The target was the biotin carboxyl carrier protein subunit of a bacterial acetyl-CoA carboxylase.

Target sequence: MEGETATVGGKSYTVQISGLAMTAAAPTPTPSGPAAPAAVEAGAGAVLAIMPGKIVRVMVKPGQQVKEGDPVCVLEAMKMENELHARQSGTVRAVHVKPGDDVEKDQVLVEIE

Starting nanobody, numbered sequentially along the chain: QVKLEESGGGLVQAGGSLRLSCAASGRTSSIANDGWFRQTPGKERELVAAIRVRDGRTHYADSVKGRFTISRDNAKSTVYLQMNSLKPEDTAVYYCAALDNYYYNEYWGPGTQVTVSS

Predicted structure:
């Protein structure tokens, strides 16, 4: 269904393309800043956004050891804070988000290896 | 996987009541939030009510506050939406949804029609 004027994912896209980081480069020139955050390939232990929302807190740092089930970050979804948990033990490789960031479904938030 | 199935929809007169149920089956232990959404033709799904499994905290859309109540039977992994004082404007397909904070998935039921006649 989705063309240049159609809505995707339950929000209007005709006026706000910058909020869709997984979208290929914007059709119009952007300021000198990056057009969109680089997509990060999900690893087995990556923590992903369940649905579009906003990051409330990040509870881990690069280099930190975590265990399976540990809370990693908090995503606001369904108008509620949702703790996202590590699905494997390991070392935090990277943290790609900070409090206040808007995220999209399946966006990689934290890498654990 | 988690499978969700709604029941309890149907036709009701304005001012009446319905109770929707959403049964979750499969690997339900990591469901952290449940919600009810509704959608009318040509519009986006809108959140109606949500409940957090851990502590039972709820949220309601302004349009349904005081009329709708979400609840959850944790032993059965079943979520309910009690809809009272129904209005024609409540007519929609109602979907239950569940968020899994461990496998990072959202699950949706197939939807149940609620029709409120004047």
């Amino acid at each position: 269904m989705e063309g240049e004027t159609a809505t995707v994912g339950g929000k209007s896209y005709t006026v706000q393309i910058s909020g869709l980081a997984m979208t290929a480069a914007a059709p119009t020139p952007t300021p000198s800043g990056p057009a969109a955050p680089a997509a990060v390939e999900a690893g087995a232990g990556a923590v992903l956004a369940i649905m579009p929302g906003k990051i409330v807190r990040v509870m881990v740092k690069p280099g930190q050891q975590v265990k399976e089930g540990d809370p990693v970050c908090v995503l606001e979804a369904m108008k509620m804070e949702n703790e996202l948990h590590a699905r494997q033990s390991g070392t935090v490789r990277a943290v790609h988000v900070k409090p206040g960031d808007d995220v999209e479904k399946d966006q990689v938030l934290v890498e654990i290896e | 996987q988690v499978k969700l199935e709604e029941s309890g929809g149907g036709l009701v007169q304005a001012g009446g009541s319905l109770r929707l149920s959403c049964a979750a089956s499969g690997r339900t232990s990591s469901i952290a939030n449940d919600g009810w959404f509704r959608q009318t033709p040509g519009k986006e799904r809108e959140l109606v009510a949500a409940i957090r499994v851990r502590d039972g905290r709820t949220h309601y859309a302004d349009s349904v506050k005081g009329r709708f109540t979400i609840s959850r039977d944790n032993a059965k992994s079943t979520v309910y939406l009690q809809m009272n004082s129904l209005k024609p404007e409540d007519t929609a397909v109602y979907y239950c949804a569940a968020l899994d904070n461990y496998y990072y998935n959202e699950y949706w039921g197939p939807g149940t029609q609620v029709t409120v006649s004047s």

All structures and binding outcomes here come from computed models, not from measurements.

## Mutant 1: G35I and N101T

Predicted affinity fell sharply with G35I and N101T, and no reliable binding arrangement emerged. In the starting binder, G35 in CDR1 only grazed target M78. N101 in CDR3 packed against target E83 and L84 and hydrogen-bonded to the backbones of E83 and H85. Both new side chains branch close to the main chain, which may have crowded the interface, but their effects could not be separated. The starting sequence remained the working design.

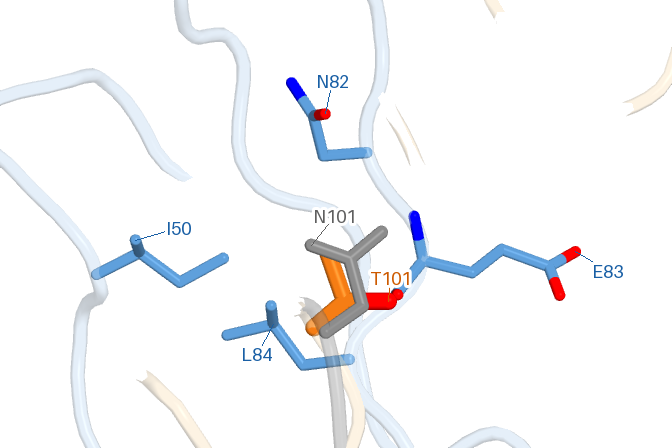
N101T is overlaid on the earlier pose near target I50, N82, E83 and L84, with the old side chain gray, the new one orange and target residues blue. Here and below, any dashes link polar atoms that lie close in one sampled model; some don't hold up in repeat predictions, and the text doesn't count them.

## Mutant 2: D100S

D100S ranked lower than the working design. Aspartate and serine at this CDR3 position both made only marginal contact with target I50, so the contacts did not explain the decline. The aspartate may have helped shape the loop, and it was retained.

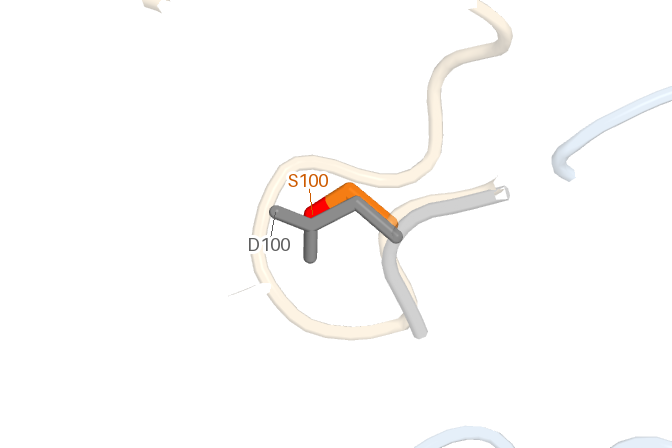
D100S is shown with no target residue close enough to draw.

## Mutant 3: D34I and Y104I

Combining D34I with Y104I brought a large fall in predicted affinity and left the pose uncertain. Binder D34 in CDR1 had scarcely reached target M78, whereas Y104 in CDR3 lay against target V47, L48 and R87 and hydrogen-bonded to the H85 backbone. Isoleucine has neither the broad ring nor the hydroxyl of tyrosine, making that replacement a plausible cause, though the lost charge at 34 could also have mattered. Neither was kept.

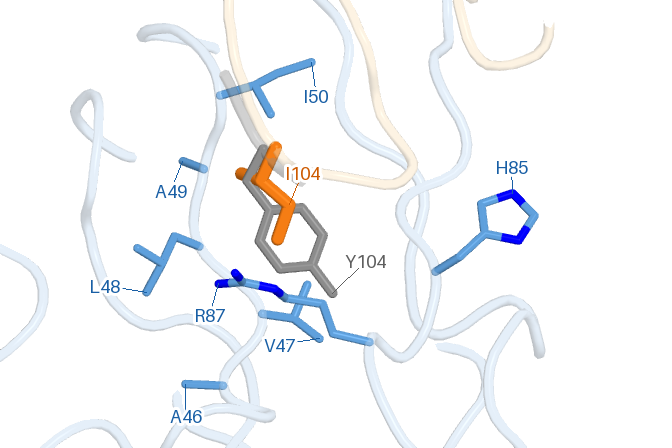
Y104I is shown beside target V47, L48, I50, H85 and R87.

## Mutant 4: D34Y and Y102Q

The mutant carrying D34Y and Y102Q ranked far lower, with no dependable model of the complex. Binder Y102 in CDR3 had packed against target E68 and R87, hydrogen-bonding to E68 and to the R87 backbone. Glutamine can form hydrogen bonds but offers no aromatic face for packing. Meanwhile, tyrosine added considerable bulk at binder position 34, on the edge of target M78. Either could have been responsible, and both were dropped.

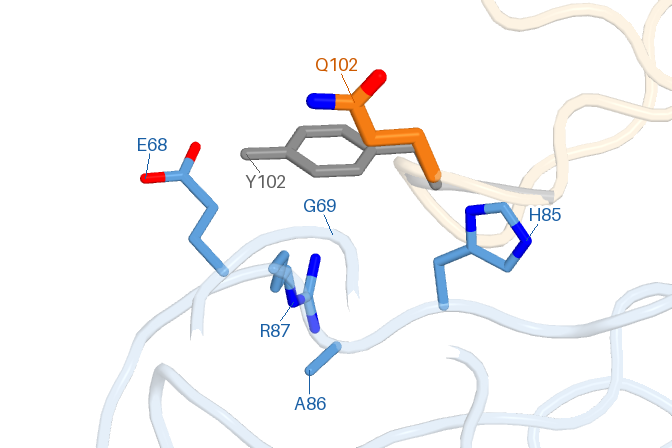
Y102Q is overlaid on the earlier pose near target E68, H85, A86 and R87.

## Mutant 5: D100V

With D100V alone, predicted affinity fell steeply and the binder could not be placed with confidence. The original aspartate only brushed target I50, so no obvious contact accounted for such a loss. A branched, nonpolar side chain may have disturbed CDR3, whose neighboring residues met the target directly. D100 stayed.

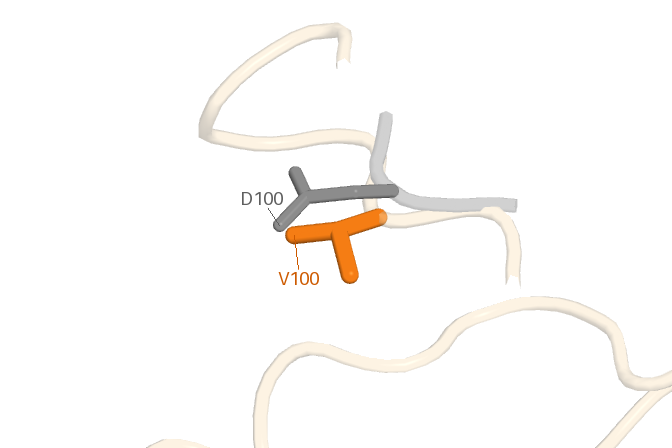
D100V is shown without target residues, none being near enough to draw.

## Mutant 6: E106D

Predicted affinity rose with E106D. This CDR3 residue packed against target K105 and formed a salt bridge with it both before and after the replacement. Elsewhere, binder R52 in CDR2 gained packing against target M80. Aspartate keeps the negative charge on a shorter, less flexible side chain, which may have allowed a better overall fit while preserving the ion pair. This mutant became the working design.

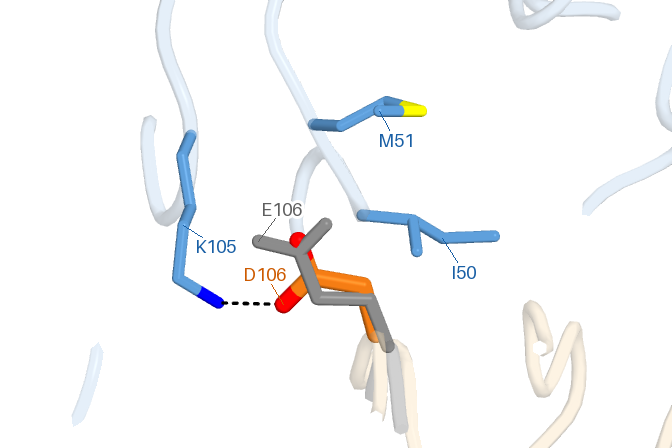
E106D is shown with target I50, M51 and K105.

## Mutant 7: A50L and T58R

The CDR2 replacements A50L and T58R ranked far below the working design and gave no trustworthy pose. Binder A50 had packed against target M78, as had framework residues F37 and L47 in the starting model. Leucine may have filled space that the methionine needed. Binder T58 had only skimmed target M80, but arginine introduced both length and charge, so it could not be ruled out. The pair was discarded.

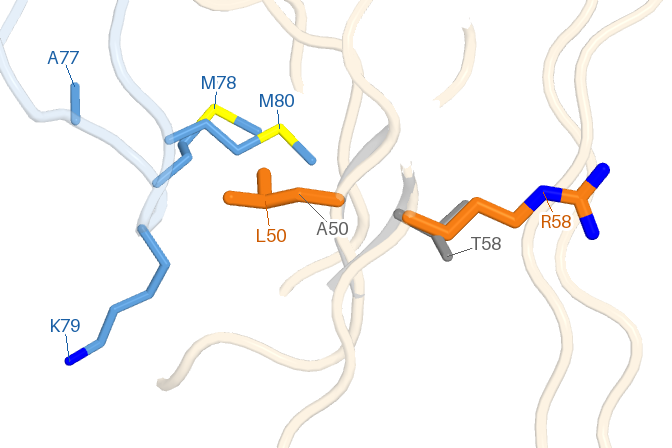
A50L and T58R are overlaid on the earlier pose beside target A77, M78, K79 and M80.

## Mutant 8: L99V and Y104P

A large drop in predicted affinity followed L99V and Y104P, and the binding geometry became unreliable. Both positions lie in CDR3. Binder L99 had rested against the nonpolar target residues I50, M51 and M78, which the shorter valine might not reach as well. Proline at 104 removed the ring that covered target V47, L48, H85 and R87, along with the hydroxyl, and also restricted the backbone. Neither replacement was tested alone or carried forward.

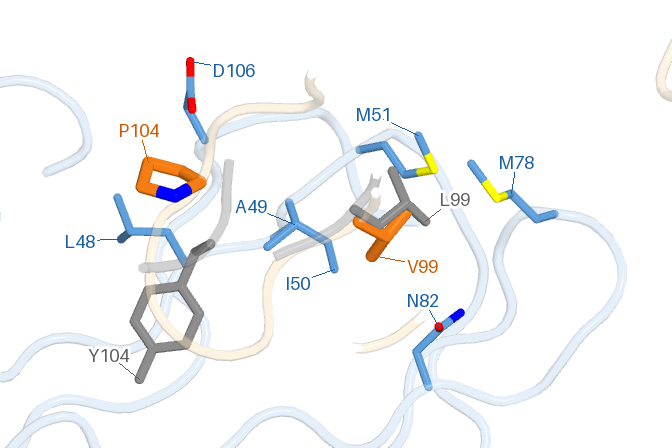
Y104P and L99V are shown near target L48, I50, M51, M78 and N82.

## Mutant 9: R52N and N105P

R52N with N105P ranked much lower, and the complex could not be modelled reliably. In the working design, the long side chain of binder R52 packed against target M80, and asparagine would have had less reach. Binder N105 made little contact beyond grazing target I50, but proline there could have distorted CDR3 between Y104 and D106, both of which engaged the target. The working design was unchanged.

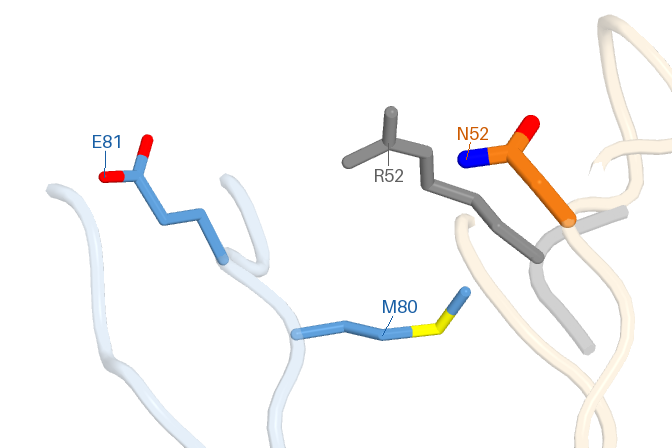
R52N is shown next to target M80 and E81.

## Mutant 10: N33G and I51V

Predicted affinity fell when N33G was paired with I51V. Binder N33 in CDR1 had hydrogen-bonded to target N82, while glycine lost that bond and merely brushed M78. At CDR2 position 51, isoleucine and valine were both peripheral to target M80, although binder R57 stopped packing against that methionine. The missing hydrogen bond was the most direct explanation, but a shift in CDR2 may have contributed. Both replacements were set aside.

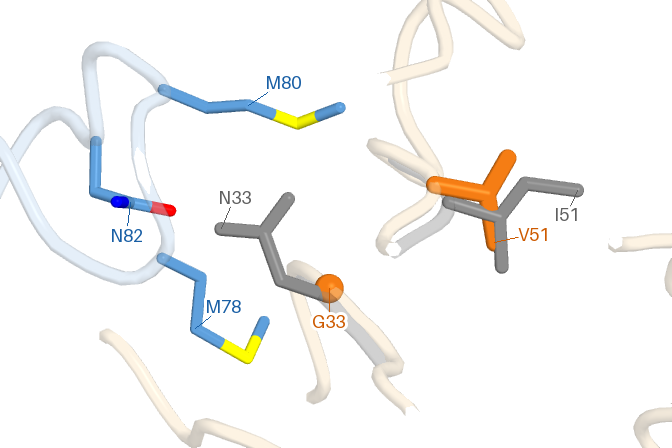
N33G and I51V are shown with target M78, M80 and N82.

## Mutant 11: I51L and Y104F

Together, I51L and Y104F ranked lower than the working design. Binder position 51 remained at the fringe of target M80. F104 still packed against target V47, L48 and R87 and now reached I50 and L84, but it lacked tyrosine's hydrogen bond to the H85 backbone. Binder N101 also lost its bonds to the target E83 and H85 backbones, and binder Y102 no longer packed against target E68.

The tyrosine hydroxyl may therefore have helped align CDR3 along the target strand, a role that extra nonpolar packing did not seem to replace. An effect of I51L remained possible, and neither change was kept.

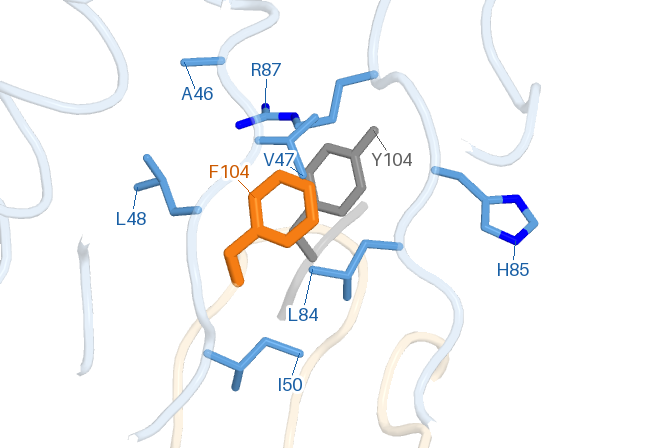
Y104F is shown among target V47, L48, I50, L84, H85 and R87.

## Mutant 12: A50L and R52N

Pairing A50L with R52N made predicted affinity fall heavily, with no credible pose. These CDR2 replacements enlarged the residue against target M78 and shortened the one against target M80. Each had already appeared in a much lower-ranking mutant, consistent with a poor fit around the methionines, but neither had been isolated. Binder A50 and R52 were retained.

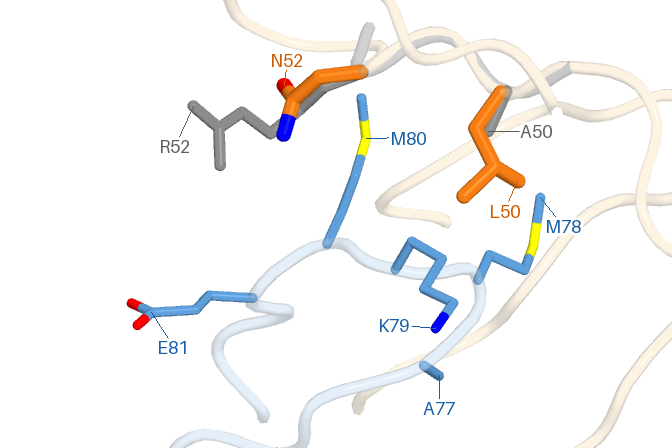
A50L and R52N are overlaid on the earlier pose near target M78, K79, M80 and E81.

## Mutant 13: D34E and N101G

D34E and N101G ranked higher than the working design. Binder E34 kept the negative charge and, like aspartate, hardly contacted target M78. G101 gave up the hydrogen bond to the target E83 backbone but preserved the main-chain bond with H85, which needs no side chain. Binder N33 gained packing against target M80 and binder Y104 against target L84, while binder R52 lost its packing on M80.

Glycine may have let CDR3 settle against the strand more easily than asparagine or the branched threonine of mutant 1, although the gain could not be assigned to either replacement. Both entered the working design.

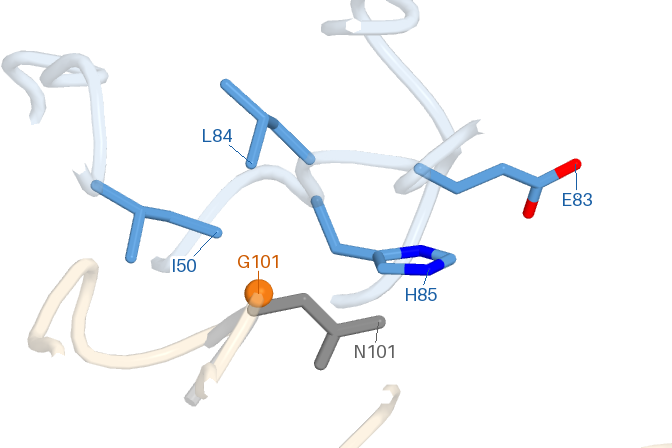
N101G is shown beside target I50, E83, L84 and H85.

## Mutant 14: A32S and N33S

Predicted affinity rose substantially with A32S and N33S in CDR1. Binder A32 had only grazed target N82, whereas S32 packed against it and formed a hydrogen bond. S33 preserved both the bond to N82 and the packing against target M80. Elsewhere, binder R52 hydrogen-bonded to the target E81 backbone, binder R54 formed a salt bridge with target E83, and binder L99 gained contact with target A77.

Small hydroxyl side chains may have satisfied the N82 amide while letting the neighboring loops approach more closely. This also fitted mutant 10, where glycine at 33 was small but lost the bond. Both serines were carried forward.

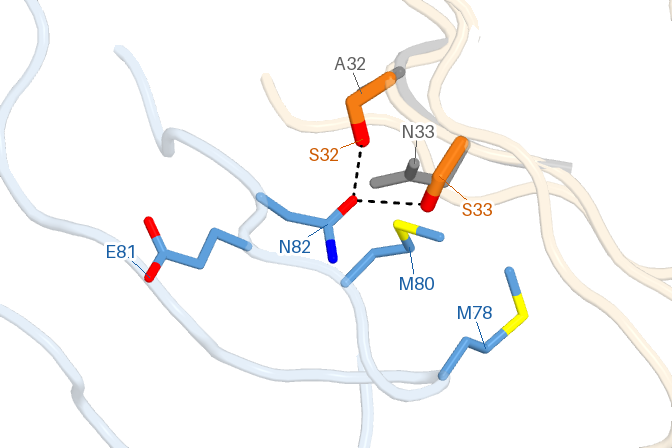
N33S and A32S are shown with target M78, M80, E81 and N82.

## Mutant 15: D100N and D106K

The combination of D100N and D106K ranked far lower. Binder K106 lost the salt bridge to target K105 and only skimmed I50 and M51, while N100, like D100, stayed marginal to target I50. Binder Y102 gained packing on target H85 but lost its packing and hydrogen bond with E68, and binder S33 lost its packing on target M80. Placing a positive charge near a target lysine was a likely cause, though earlier results showed that position 100 was sensitive too. Both aspartates stayed.

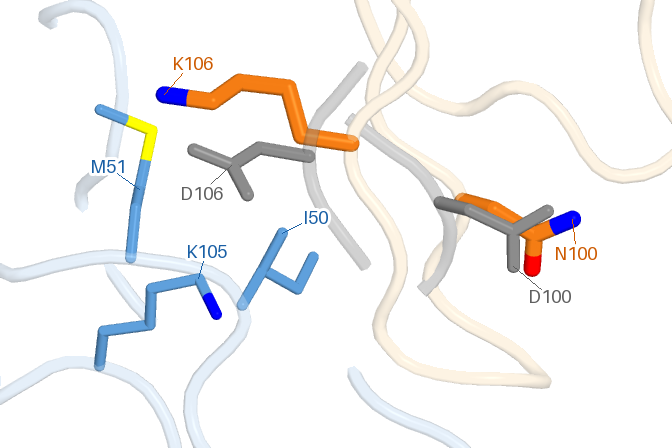
D106K and D100N are shown near target I50, M51 and K105.

## Mutant 16: D100G

D100G caused a large fall in predicted affinity. Glycine brushed target I50 just as aspartate had, so the contacts again offered no explanation. Serine, valine and glycine had each ranked lower as single replacements, suggesting that the carboxylate supported the shape or charge balance of CDR3. D100 was retained.

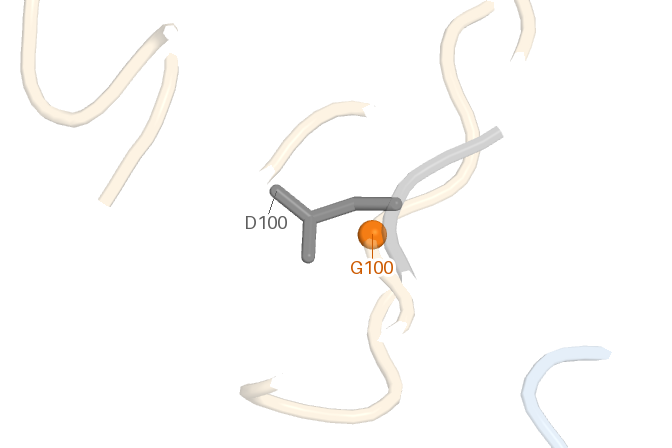
D100G is shown with no target residue within drawing range.

## The resulting design

Mutant 14 was the best design overall, carrying A32S, N33S, D34E, N101G and E106D. It ranked far higher than the starting nanobody, and its interface was modelled with confidence.

Final sequence: QVKLEESGGGLVQAGGSLRLSCAASGRTSSISSEGWFRQTPGKERELVAAIRVRDGRTHYADSVKGRFTISRDNAKSTVYLQMNSLKPEDTAVYYCAALDGYYYNDYWGPGTQVTVSS

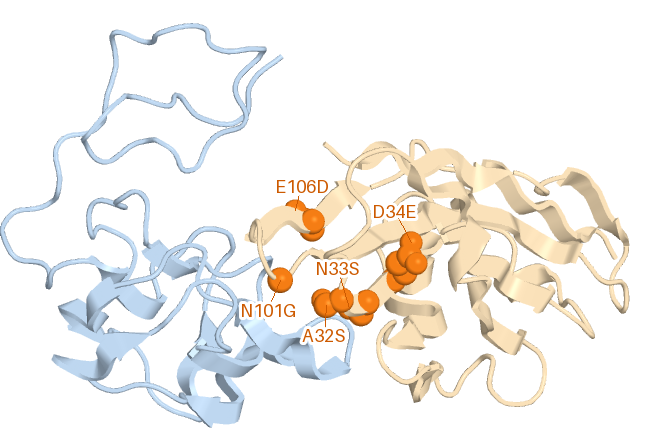
The whole final complex is shown with the target pale blue, the binder pale orange and the side chains that differ from the start as orange spheres.

## What the predictions favored

The predictions favored a nonpolar seat for target M78, formed by binder F37, L47, a small A50 and L99, with L99 also covering target I50, M51 and A77. Beside it, they favored small hydrogen-bonding side chains at binder 32 and 33 for target N82. Binder R52 reached the target E81 backbone and R54 paired with target E83, while R57 and H59 packed against target M80 and K79, respectively. Of these last residues, only R52 was varied.

In CDR3, the preferred arrangement had G101 bonding through its main chain to target H85, Y102 engaging target E68 and R87, and Y104 combining ring packing with a hydrogen bond to the H85 backbone. The models also favored aspartate at 106, opposite target K105, and at 100, despite its minimal contact.

The clearest change to avoid was replacing binder D100. Paired replacements gave more tentative warnings against added bulk at 35 or 50, large nonpolar residues at 34, shortening R52 or L99, losing either tyrosine, proline at 104 or 105, and a positive charge facing target K105.